# Fitting a nanobody to an archaeal HMA domain

Target, an HMA domain-containing protein from unclassified Candidatus Micrarchaeota (possibly one domain of it): MKKKVGIIGMTCHSCETLLTEAALEVKGVSSARADAKKGVLEVEVENAAALRNVFKAVEESGYSVKGVE

Starting binder, a 124-residue nanobody: QVQLVESGGGLVQAGGSLKVSCAASGRTFSRYSLAWFRQAPGKEREFVSGINPGGRTYYADSVKGRFTISRDNTKNTVSLQMDSLKPEDTAVYYCAALPGDFSELEEEELYIYWGQGTQVTVSS

Predicted complex (target, then binder):
């Protein structure tokens, strides 16, 4: 399932790379792309548990989840 | 580092009232959706009530009109006022936190942080 995760604090290209790589390391994530201009992390996740672990990865990387669309 | 600690559980007679509270530490939860879940003996854990960062509240049908969720971002707490209690409300009540704003707070698998639970027992 595809999800757009709103991110607070992602302002630069290196932030995009960090979050994209962090999200791709989560079990059950098949694709991830962070976009600092839109302030979103787009992910393809297998289930809700994978999505929760994406939230944890974002928070542990020093950013905040705003919501999911 | 983040901890959620429930308090205020106890024994109460049917028709009575009880307030449970959840104190958070290690992080400010003002941007989190907060929820109460409960688990009765031999049953699956179920959603009770939730409140999003903007203050919009959600209730399971079985508790609507009897329970009121509230949050105090300055004290980093969420509370559940439980009125008109029934024996069927007997359960361990868990506080949970989910970052951000969601339209459906009932999905327990999305919640990152969980308390250890507080026992509420309603006698007939």
């Amino acid at each position: 399932m595809k999800k757009k995760v709103g991110i607070i604090g992602m302002t630069c290209h290196s932030c995009e790379t960090l979050l994209t790589e962090a999200a791709l390391e989560v079990k059950g994530v098949s694709s991830a792309r962070a976009d600092a201009k839109k302030g979103v992390l787009e992910v393809e996740v297998e289930n809700a548990a994978a999505l929760r672990n994406v939230f944890k990865a974002v928070e542990e990387s020093g950013y905040s989840v705003k919501g999911v669309e | 580092q983040v901890q959620l600690v429930e308090s205020g559980g106890g024994l109460v007679q049917a028709g009575g009232s009880l307030k449970v509270s959840c104190a958070a530490s290690g992080r400010t939860f003002s941007r989190y959706s907060l929820a109460w879940f409960r688990q009765a003996p031999g049953k699956e854990r179920e959603f009770v009530s939730g409140i999003n960062p903007g203050g919009r509240t959600y209730y399971a049908d079985s508790v609507k009109g009897r329970f009121t969720i509230s949050r105090d971002n300055t004290k980093n707490t969420v509370s559940l006022q439980m009125d008109s209690l029934k024996p069927e409300d007997t359960a361990v009540y868990y506080c949970a936190a989910l970052p951000g704003d969601f339209s459906e707070l009932e999905e327990e698998e999305l919640y990152i942080y969980w308390g250890q639970g507080t026992q509420v027992t309603v006698s007939s």

The site spans a target helix bearing Ala48, Leu51, Arg52, Phe55, Lys56 and Glu59, and strands bearing Ile8 and Ser64 to Val68. The binder meets it with CDR1 and CDR3. Numbering is sequential along each chain, not by an antibody scheme.

All structures and binding effects here are computed, not measured. Each trial edits the binder and is compared with the baseline, the best design so far.

## Trial 1

In CDR3, Phe102 packs against target Phe55 and Val68, and Ile112 against target Phe55 and Lys56. Does Phe102→Met + Ile112→Val improve on the baseline?

Result: Yes, predicted binding improves, and both edits are kept. The old contacts remain, and Met102 adds target Gly67, perhaps because a flexible chain fits the strand better. Binder Glu104 and Glu109 gain salt bridges to target Lys3 and Arg52, respectively.

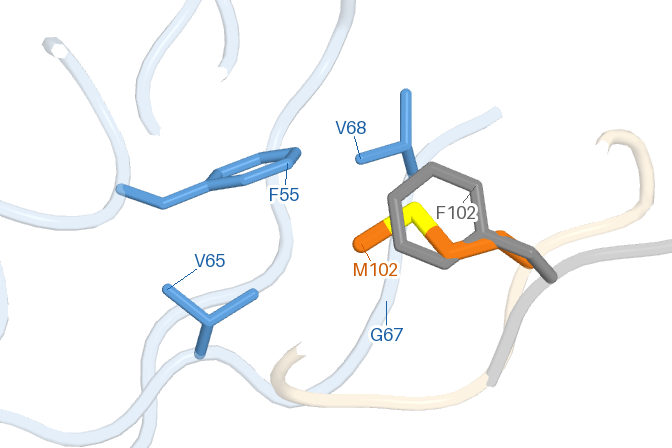
Phe102→Met beside target Phe55, Val65, Gly67 and Val68, with the old side chain gray, the new orange and target residues blue. Only one of the repeated predictions is pictured each time, with dashes for its possible hydrogen bonds; the discussion ignores those that don't recur across predictions.

## Trial 2

In CDR3, Leu98 rests on target Phe55, while Tyr111 grazes target Arg52. How does Leu98→Ala + Tyr111→Leu affect recognition?

Result: Predicted recognition suffers. Leu111 still grazes Arg52, but Ala98 seems too short to reach Phe55, and binder Glu109 loses its salt bridge.

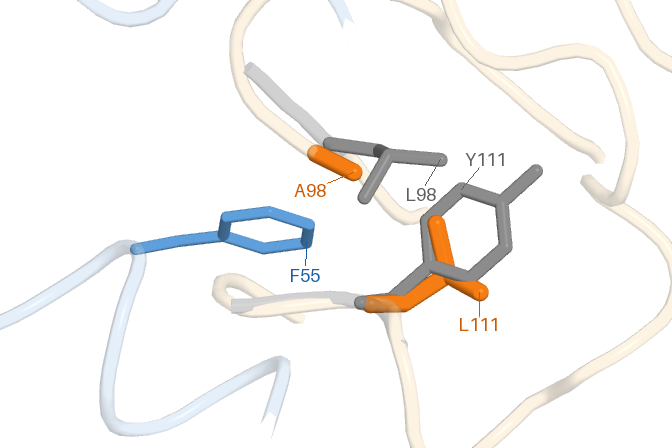
Leu98→Ala + Tyr111→Leu, with target Phe55.

## Trial 3

CDR3's Glu107 lies against target Ala48, and Tyr111 brushes target Arg52. What is the verdict on Glu107→Leu + Tyr111→Phe?

Result: Detrimental in the prediction. Leu107 makes no lasting contact, and Phe111 stays marginal. Binder Glu109 again loses its salt bridge, hinting that Tyr111, replaced both times, helps position it.

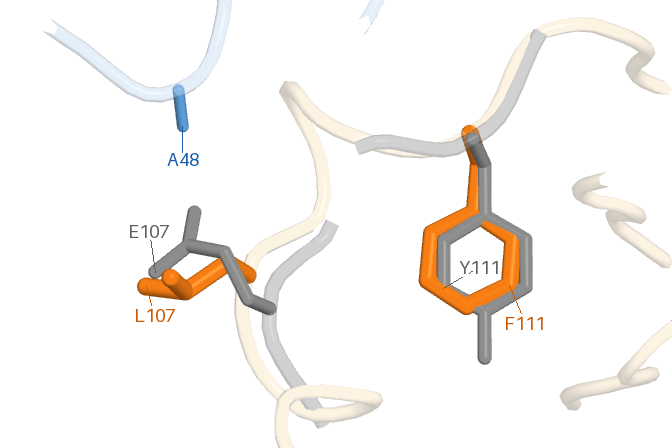
Glu107→Leu + Tyr111→Phe, with target Ala48.

## Trial 4

In CDR1, Arg31 packs against target Ile8, and Tyr32 hydrogen-bonds to target Glu59. Is binding preserved with Arg31→Ile + Tyr32→Asp?

Result: Yes, predicted binding is essentially preserved, and the baseline stands. Ile31 skims target Ile8 and Val65, Asp32 loses contact, and binder Glu104 loses its salt bridge. A benefit at 31 may offset those losses.

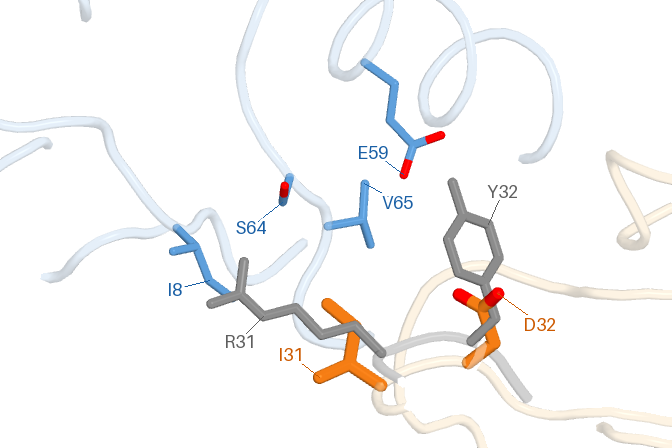
Arg31→Ile + Tyr32→Asp, with target Ile8, Glu59, Ser64 and Val65.

## Trial 5

Tyr32 bonds to target Glu59, which CDR3's Tyr113 only brushes. Is Tyr32→Gly + Tyr113→Arg an improvement?

Result: No, it is a predicted step backward. Gly32 loses contact, and Arg113 sits near target Lys56, where like charges probably repel. Binder Arg31 gains a hydrogen bond to target Ser64, but binder Leu98 leaves target Phe55.

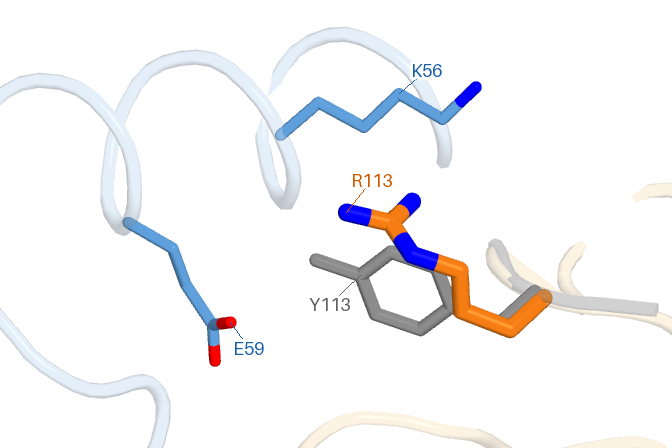
Tyr113→Arg, with target Lys56 and Glu59.

## Trial 6

Arg31 leans on target Ile8. What does Arg31→Leu do to recognition?

Result: Predicted recognition improves, and Leu31 is kept. It touches target Ile8, Ser64 and Val65 only lightly, so tighter packing is not the explanation. This largely nonpolar patch may prefer an uncharged neighbor.

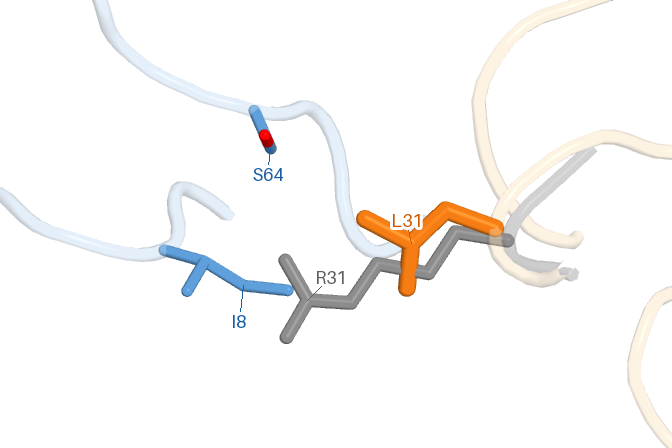
Arg31→Leu, with target Ile8 and Ser64.

## Trial 7

Leu31 skims target Ile8, Ser64 and Val65, and Tyr111 grazes target Arg52. What is the verdict on Leu31→Pro + Tyr111→Glu?

Result: Strongly detrimental to predicted binding, with no reliable bound arrangement emerging. Proline may distort CDR1, or losing the tyrosine may unsettle CDR3.

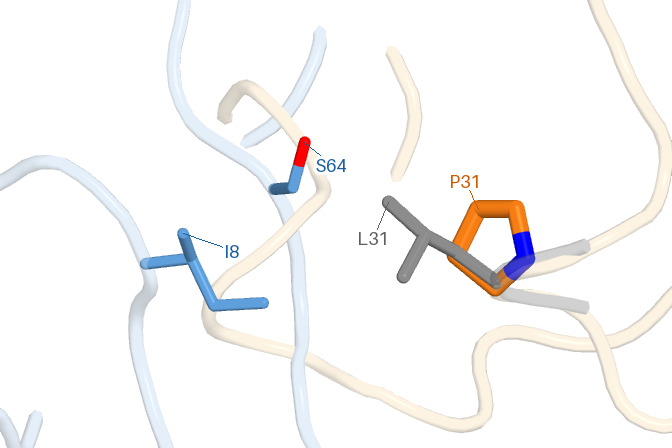
Leu31→Pro, overlaid on the earlier design's pose, with target Ile8 and Ser64.

## Trial 8

Leu31 lies near target Ile8, Ser64 and Val65, while CDR3's Asp101 forms backbone-to-backbone hydrogen bonds with target Lys66 and Val68. Does binding survive Leu31→Val + Asp101→Trp?

Result: Predicted binding is reduced. Val31 brushes only Val65. Trp101 keeps the Lys66 bond and packs on target Gly67, but loses the Val68 bond. Binder Leu98 slips off target Phe55, suggesting that the bulky ring shifts the loop.

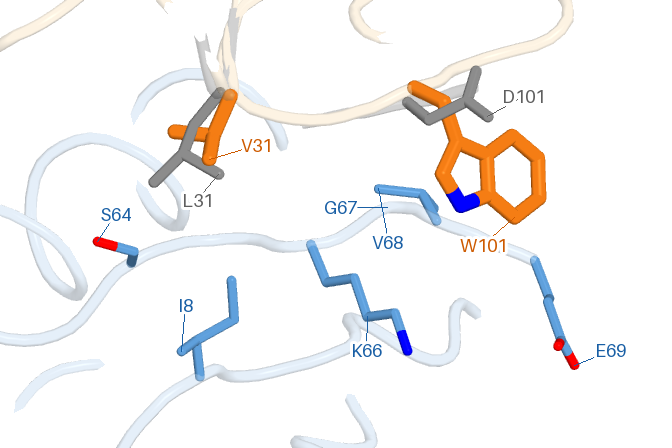
Leu31→Val + Asp101→Trp, with target Ile8, Ser64 and Lys66 to Glu69.

## Trial 9

Tyr32 bonds to target Glu59, and CDR3's Pro99 nestles against target Phe55, Glu59 and Val65. Does Tyr32→His + Pro99→Leu beat the baseline?

Result: No, it is a large predicted step backward, and the binder finds no convincing placement. Earlier replacements of Tyr32 were less damaging, so suspicion falls on losing proline's compact, rigid ring.

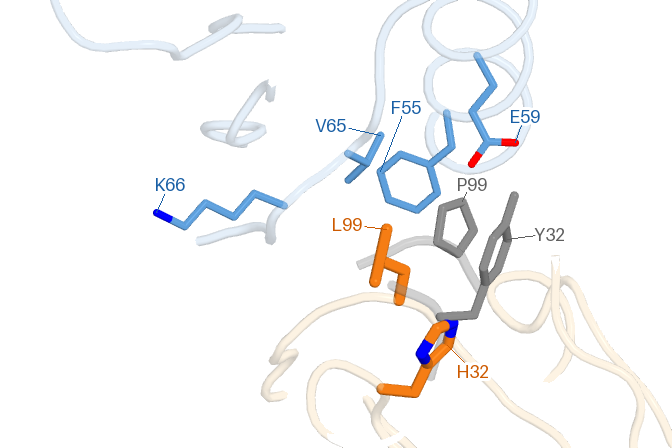
Tyr32→His + Pro99→Leu, with target Phe55, Glu59, Val65 and Lys66.

## Trial 10

Tyr32 donates a hydrogen bond to target Glu59. How does Tyr32→Phe affect recognition?

Result: Predicted recognition suffers. Phe32 hardly reaches Glu59, and binder Tyr113 loses the hydrogen bond it makes there in this baseline. Only a hydroxyl is removed, so that group appears to matter.

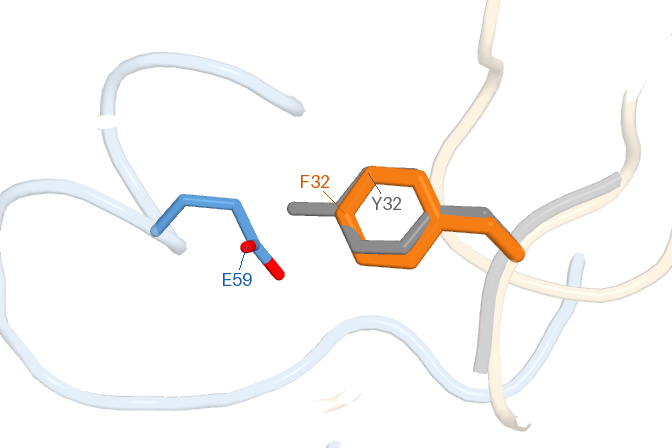
Tyr32→Phe, with target Glu59.

## Trial 11

CDR2's Pro53 has no stable target contact, while Asp101 pairs with the backbone of target Lys66 and Val68. What is the verdict on Pro53→Val + Asp101→Asn?

Result: Beneficial in the prediction, and both are kept. Val53 stays off the target, and Asn101 retains only the Lys66 bond. Binder Met102 gains packing on target Gly67, while binder Val112 leaves target Phe55. These mixed changes do not clearly explain the gain.

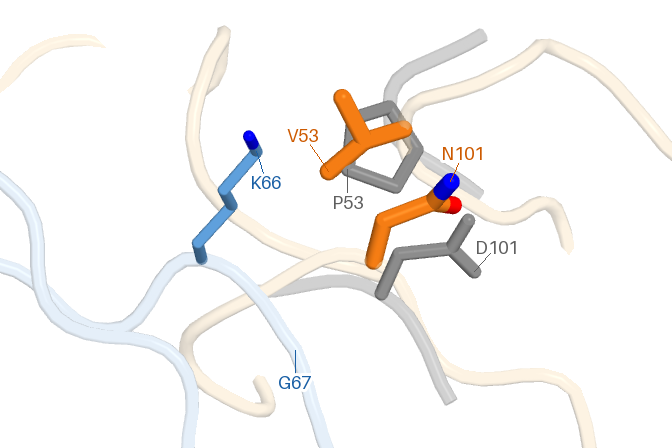
Pro53→Val + Asp101→Asn, with target Lys66 and Gly67.

## Trial 12

The binder's Gly55, in CDR2, makes no lasting contact, and Glu107 packs against target Ala48. Is binding preserved with Gly55→Leu + Glu107→Val?

Result: Preserved and improved, as modelled, so both are kept. Leu55 remains off the target. Val107 only grazes Ala48, which binder Glu109 now packs against. The loop may settle better, though neither edit is tested alone.

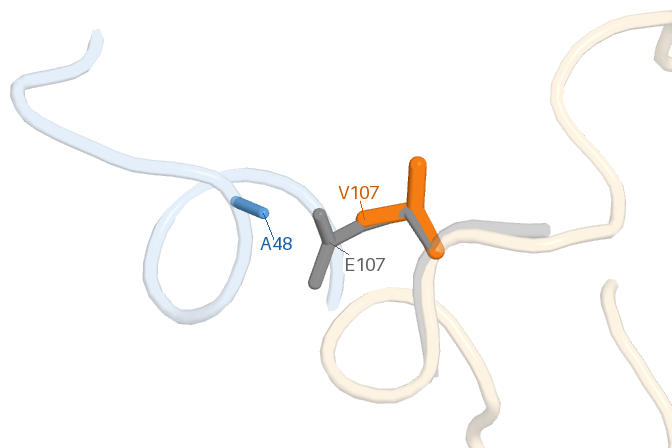
Glu107→Val, with target Ala48.

## Trial 13

Gly54, in CDR2, has no steady contact with the target. Is Gly54→Ser an improvement?

Result: No, it is predicted to be on par, and the baseline stands. Ser54 also stays clear of the interface, which likely explains the indifference.

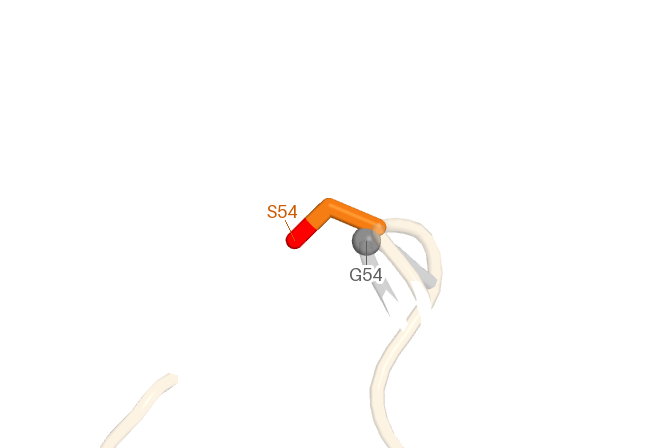
Gly54→Ser, with no target residue near enough to draw.

## Trial 14

Tyr32 now both packs against and hydrogen-bonds to target Glu59. How does Tyr32→Phe affect recognition on this baseline?

Result: Predicted recognition suffers again. Phe32 merely grazes Glu59, binder Arg27 stops packing there, and binder Tyr113 loses its bond. The hydroxyl seems to organize several contacts around this carboxylate.

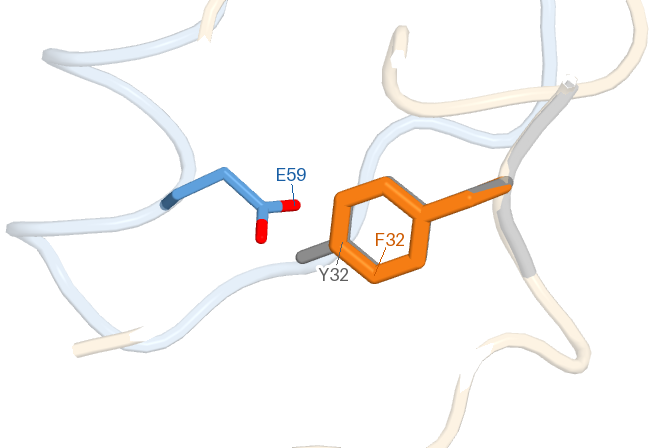
Tyr32→Phe, with target Glu59.

## Trial 15

Leu31 skims target Ile8, Ser64 and Val65, and Tyr111 brushes target Arg52. What is the verdict on Leu31→Tyr + Tyr111→Trp?

Result: Strongly detrimental in the prediction. Tyr31 loses Ile8, and Trp111 still only brushes Arg52. Binder Gly100 gains a backbone bond to target Val65, and binder Val112 gains packing on target Arg52 and Phe55, so the contacts explain the drop poorly.

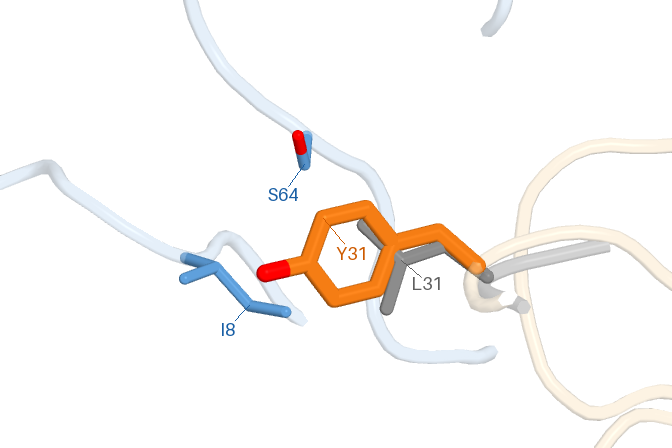
Leu31→Tyr, with target Ile8 and Ser64.

## Trial 16

Pro99 sits against target Phe55, Glu59 and Val65, and Gly100 lightly touches target Val65, Lys66 and Gly67. Is binding preserved with Pro99→Ile + Gly100→Tyr?

Result: No, predicted binding is greatly reduced, and no dependable complex forms. Larger side chains probably cannot fit where CDR3 runs so close to the target strand.

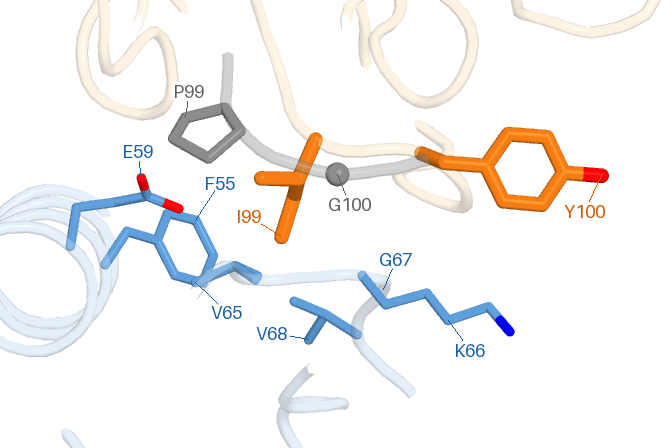
Pro99→Ile + Gly100→Tyr, with target Phe55, Glu59 and Val65 to Val68.

## Trial 17

Leu31 grazes target Ile8, Ser64 and Val65, and Tyr113 hydrogen-bonds to target Glu59. Does Leu31→Tyr + Tyr113→Lys improve on the baseline?

Result: No, it is a large predicted step backward. Neither new residue holds a contact, and binder Arg27 loses its packing and salt bridge with Glu59. Both Tyr31 variants fare badly, suggesting that a large ring fits poorly there.

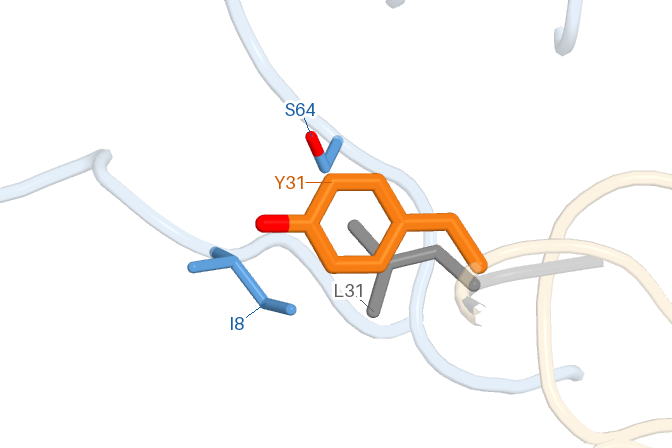
Leu31→Tyr, with target Ile8 and Ser64.

## Trial 18

In CDR1, neither Thr28 nor Leu34 has a steady target contact. How does Thr28→Pro + Leu34→Met affect recognition?

Result: Predicted recognition improves, and both are kept. Neither contacts the target, but binder Arg27 gains hydrogen bonds to target Ser64 and the backbone of target Tyr63. The pair may reshape CDR1 to position that arginine.

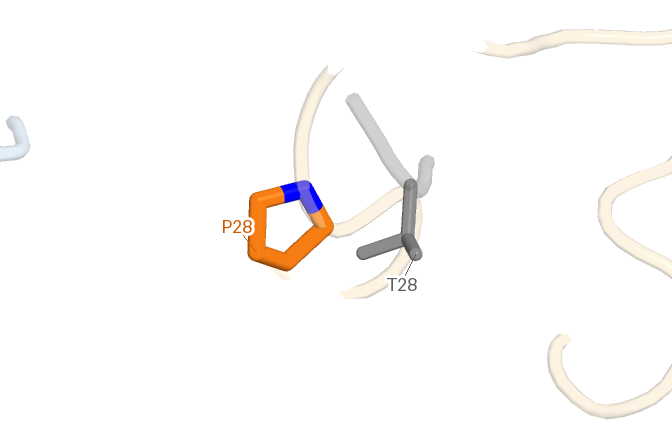
Thr28→Pro, with no target residue near enough to draw.

## The best design

Trial 18 gives the best design, with a confidently modelled interface and far better predicted binding than the start. It carries Thr28→Pro + Arg31→Leu + Leu34→Met + Pro53→Val + Gly55→Leu + Asp101→Asn + Phe102→Met + Glu107→Val + Ile112→Val.

Final sequence: QVQLVESGGGLVQAGGSLKVSCAASGRPFSLYSMAWFRQAPGKEREFVSGINVGLRTYYADSVKGRFTISRDNTKNTVSLQMDSLKPEDTAVYYCAALPGNMSELEVEELYVYWGQGTQVTVSS

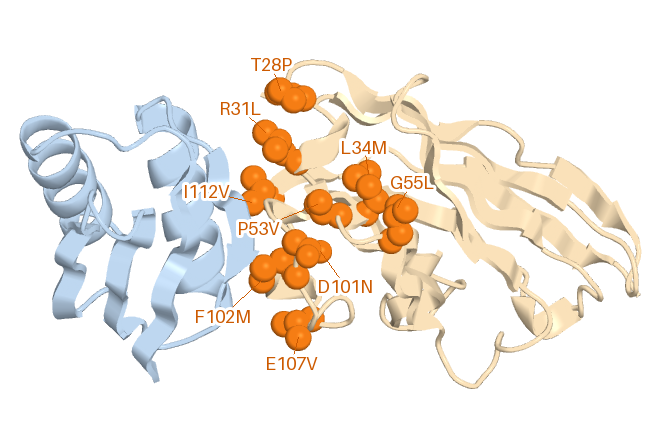
The final complex, with the target pale blue, the binder pale orange and changed side chains as orange spheres.

## What this target wants

The predictions favor nonpolar cover for target Phe55 from binder Leu98, Pro99 and Met102, and polar partners for target Glu59 from binder Arg27, Tyr32 and Tyr113. Binder residue 101 pairs with target Lys66 through its backbone, with a small polar side chain in the best design. Along the target helix, binder Glu109 meets Ala48 and Arg52, Leu110 covers Ala48 and Leu51, and Val112 rests on Lys56.

The clearest single-edit preferences are leucine over arginine at binder position 31 and tyrosine over phenylalanine at 32. On the weaker evidence of paired edits, the predictions disfavor replacing binder Pro99 or Tyr111, shrinking 98, adding bulk at 100 or 101, proline or tyrosine at 31, and positive charge at 113, near target Lys56.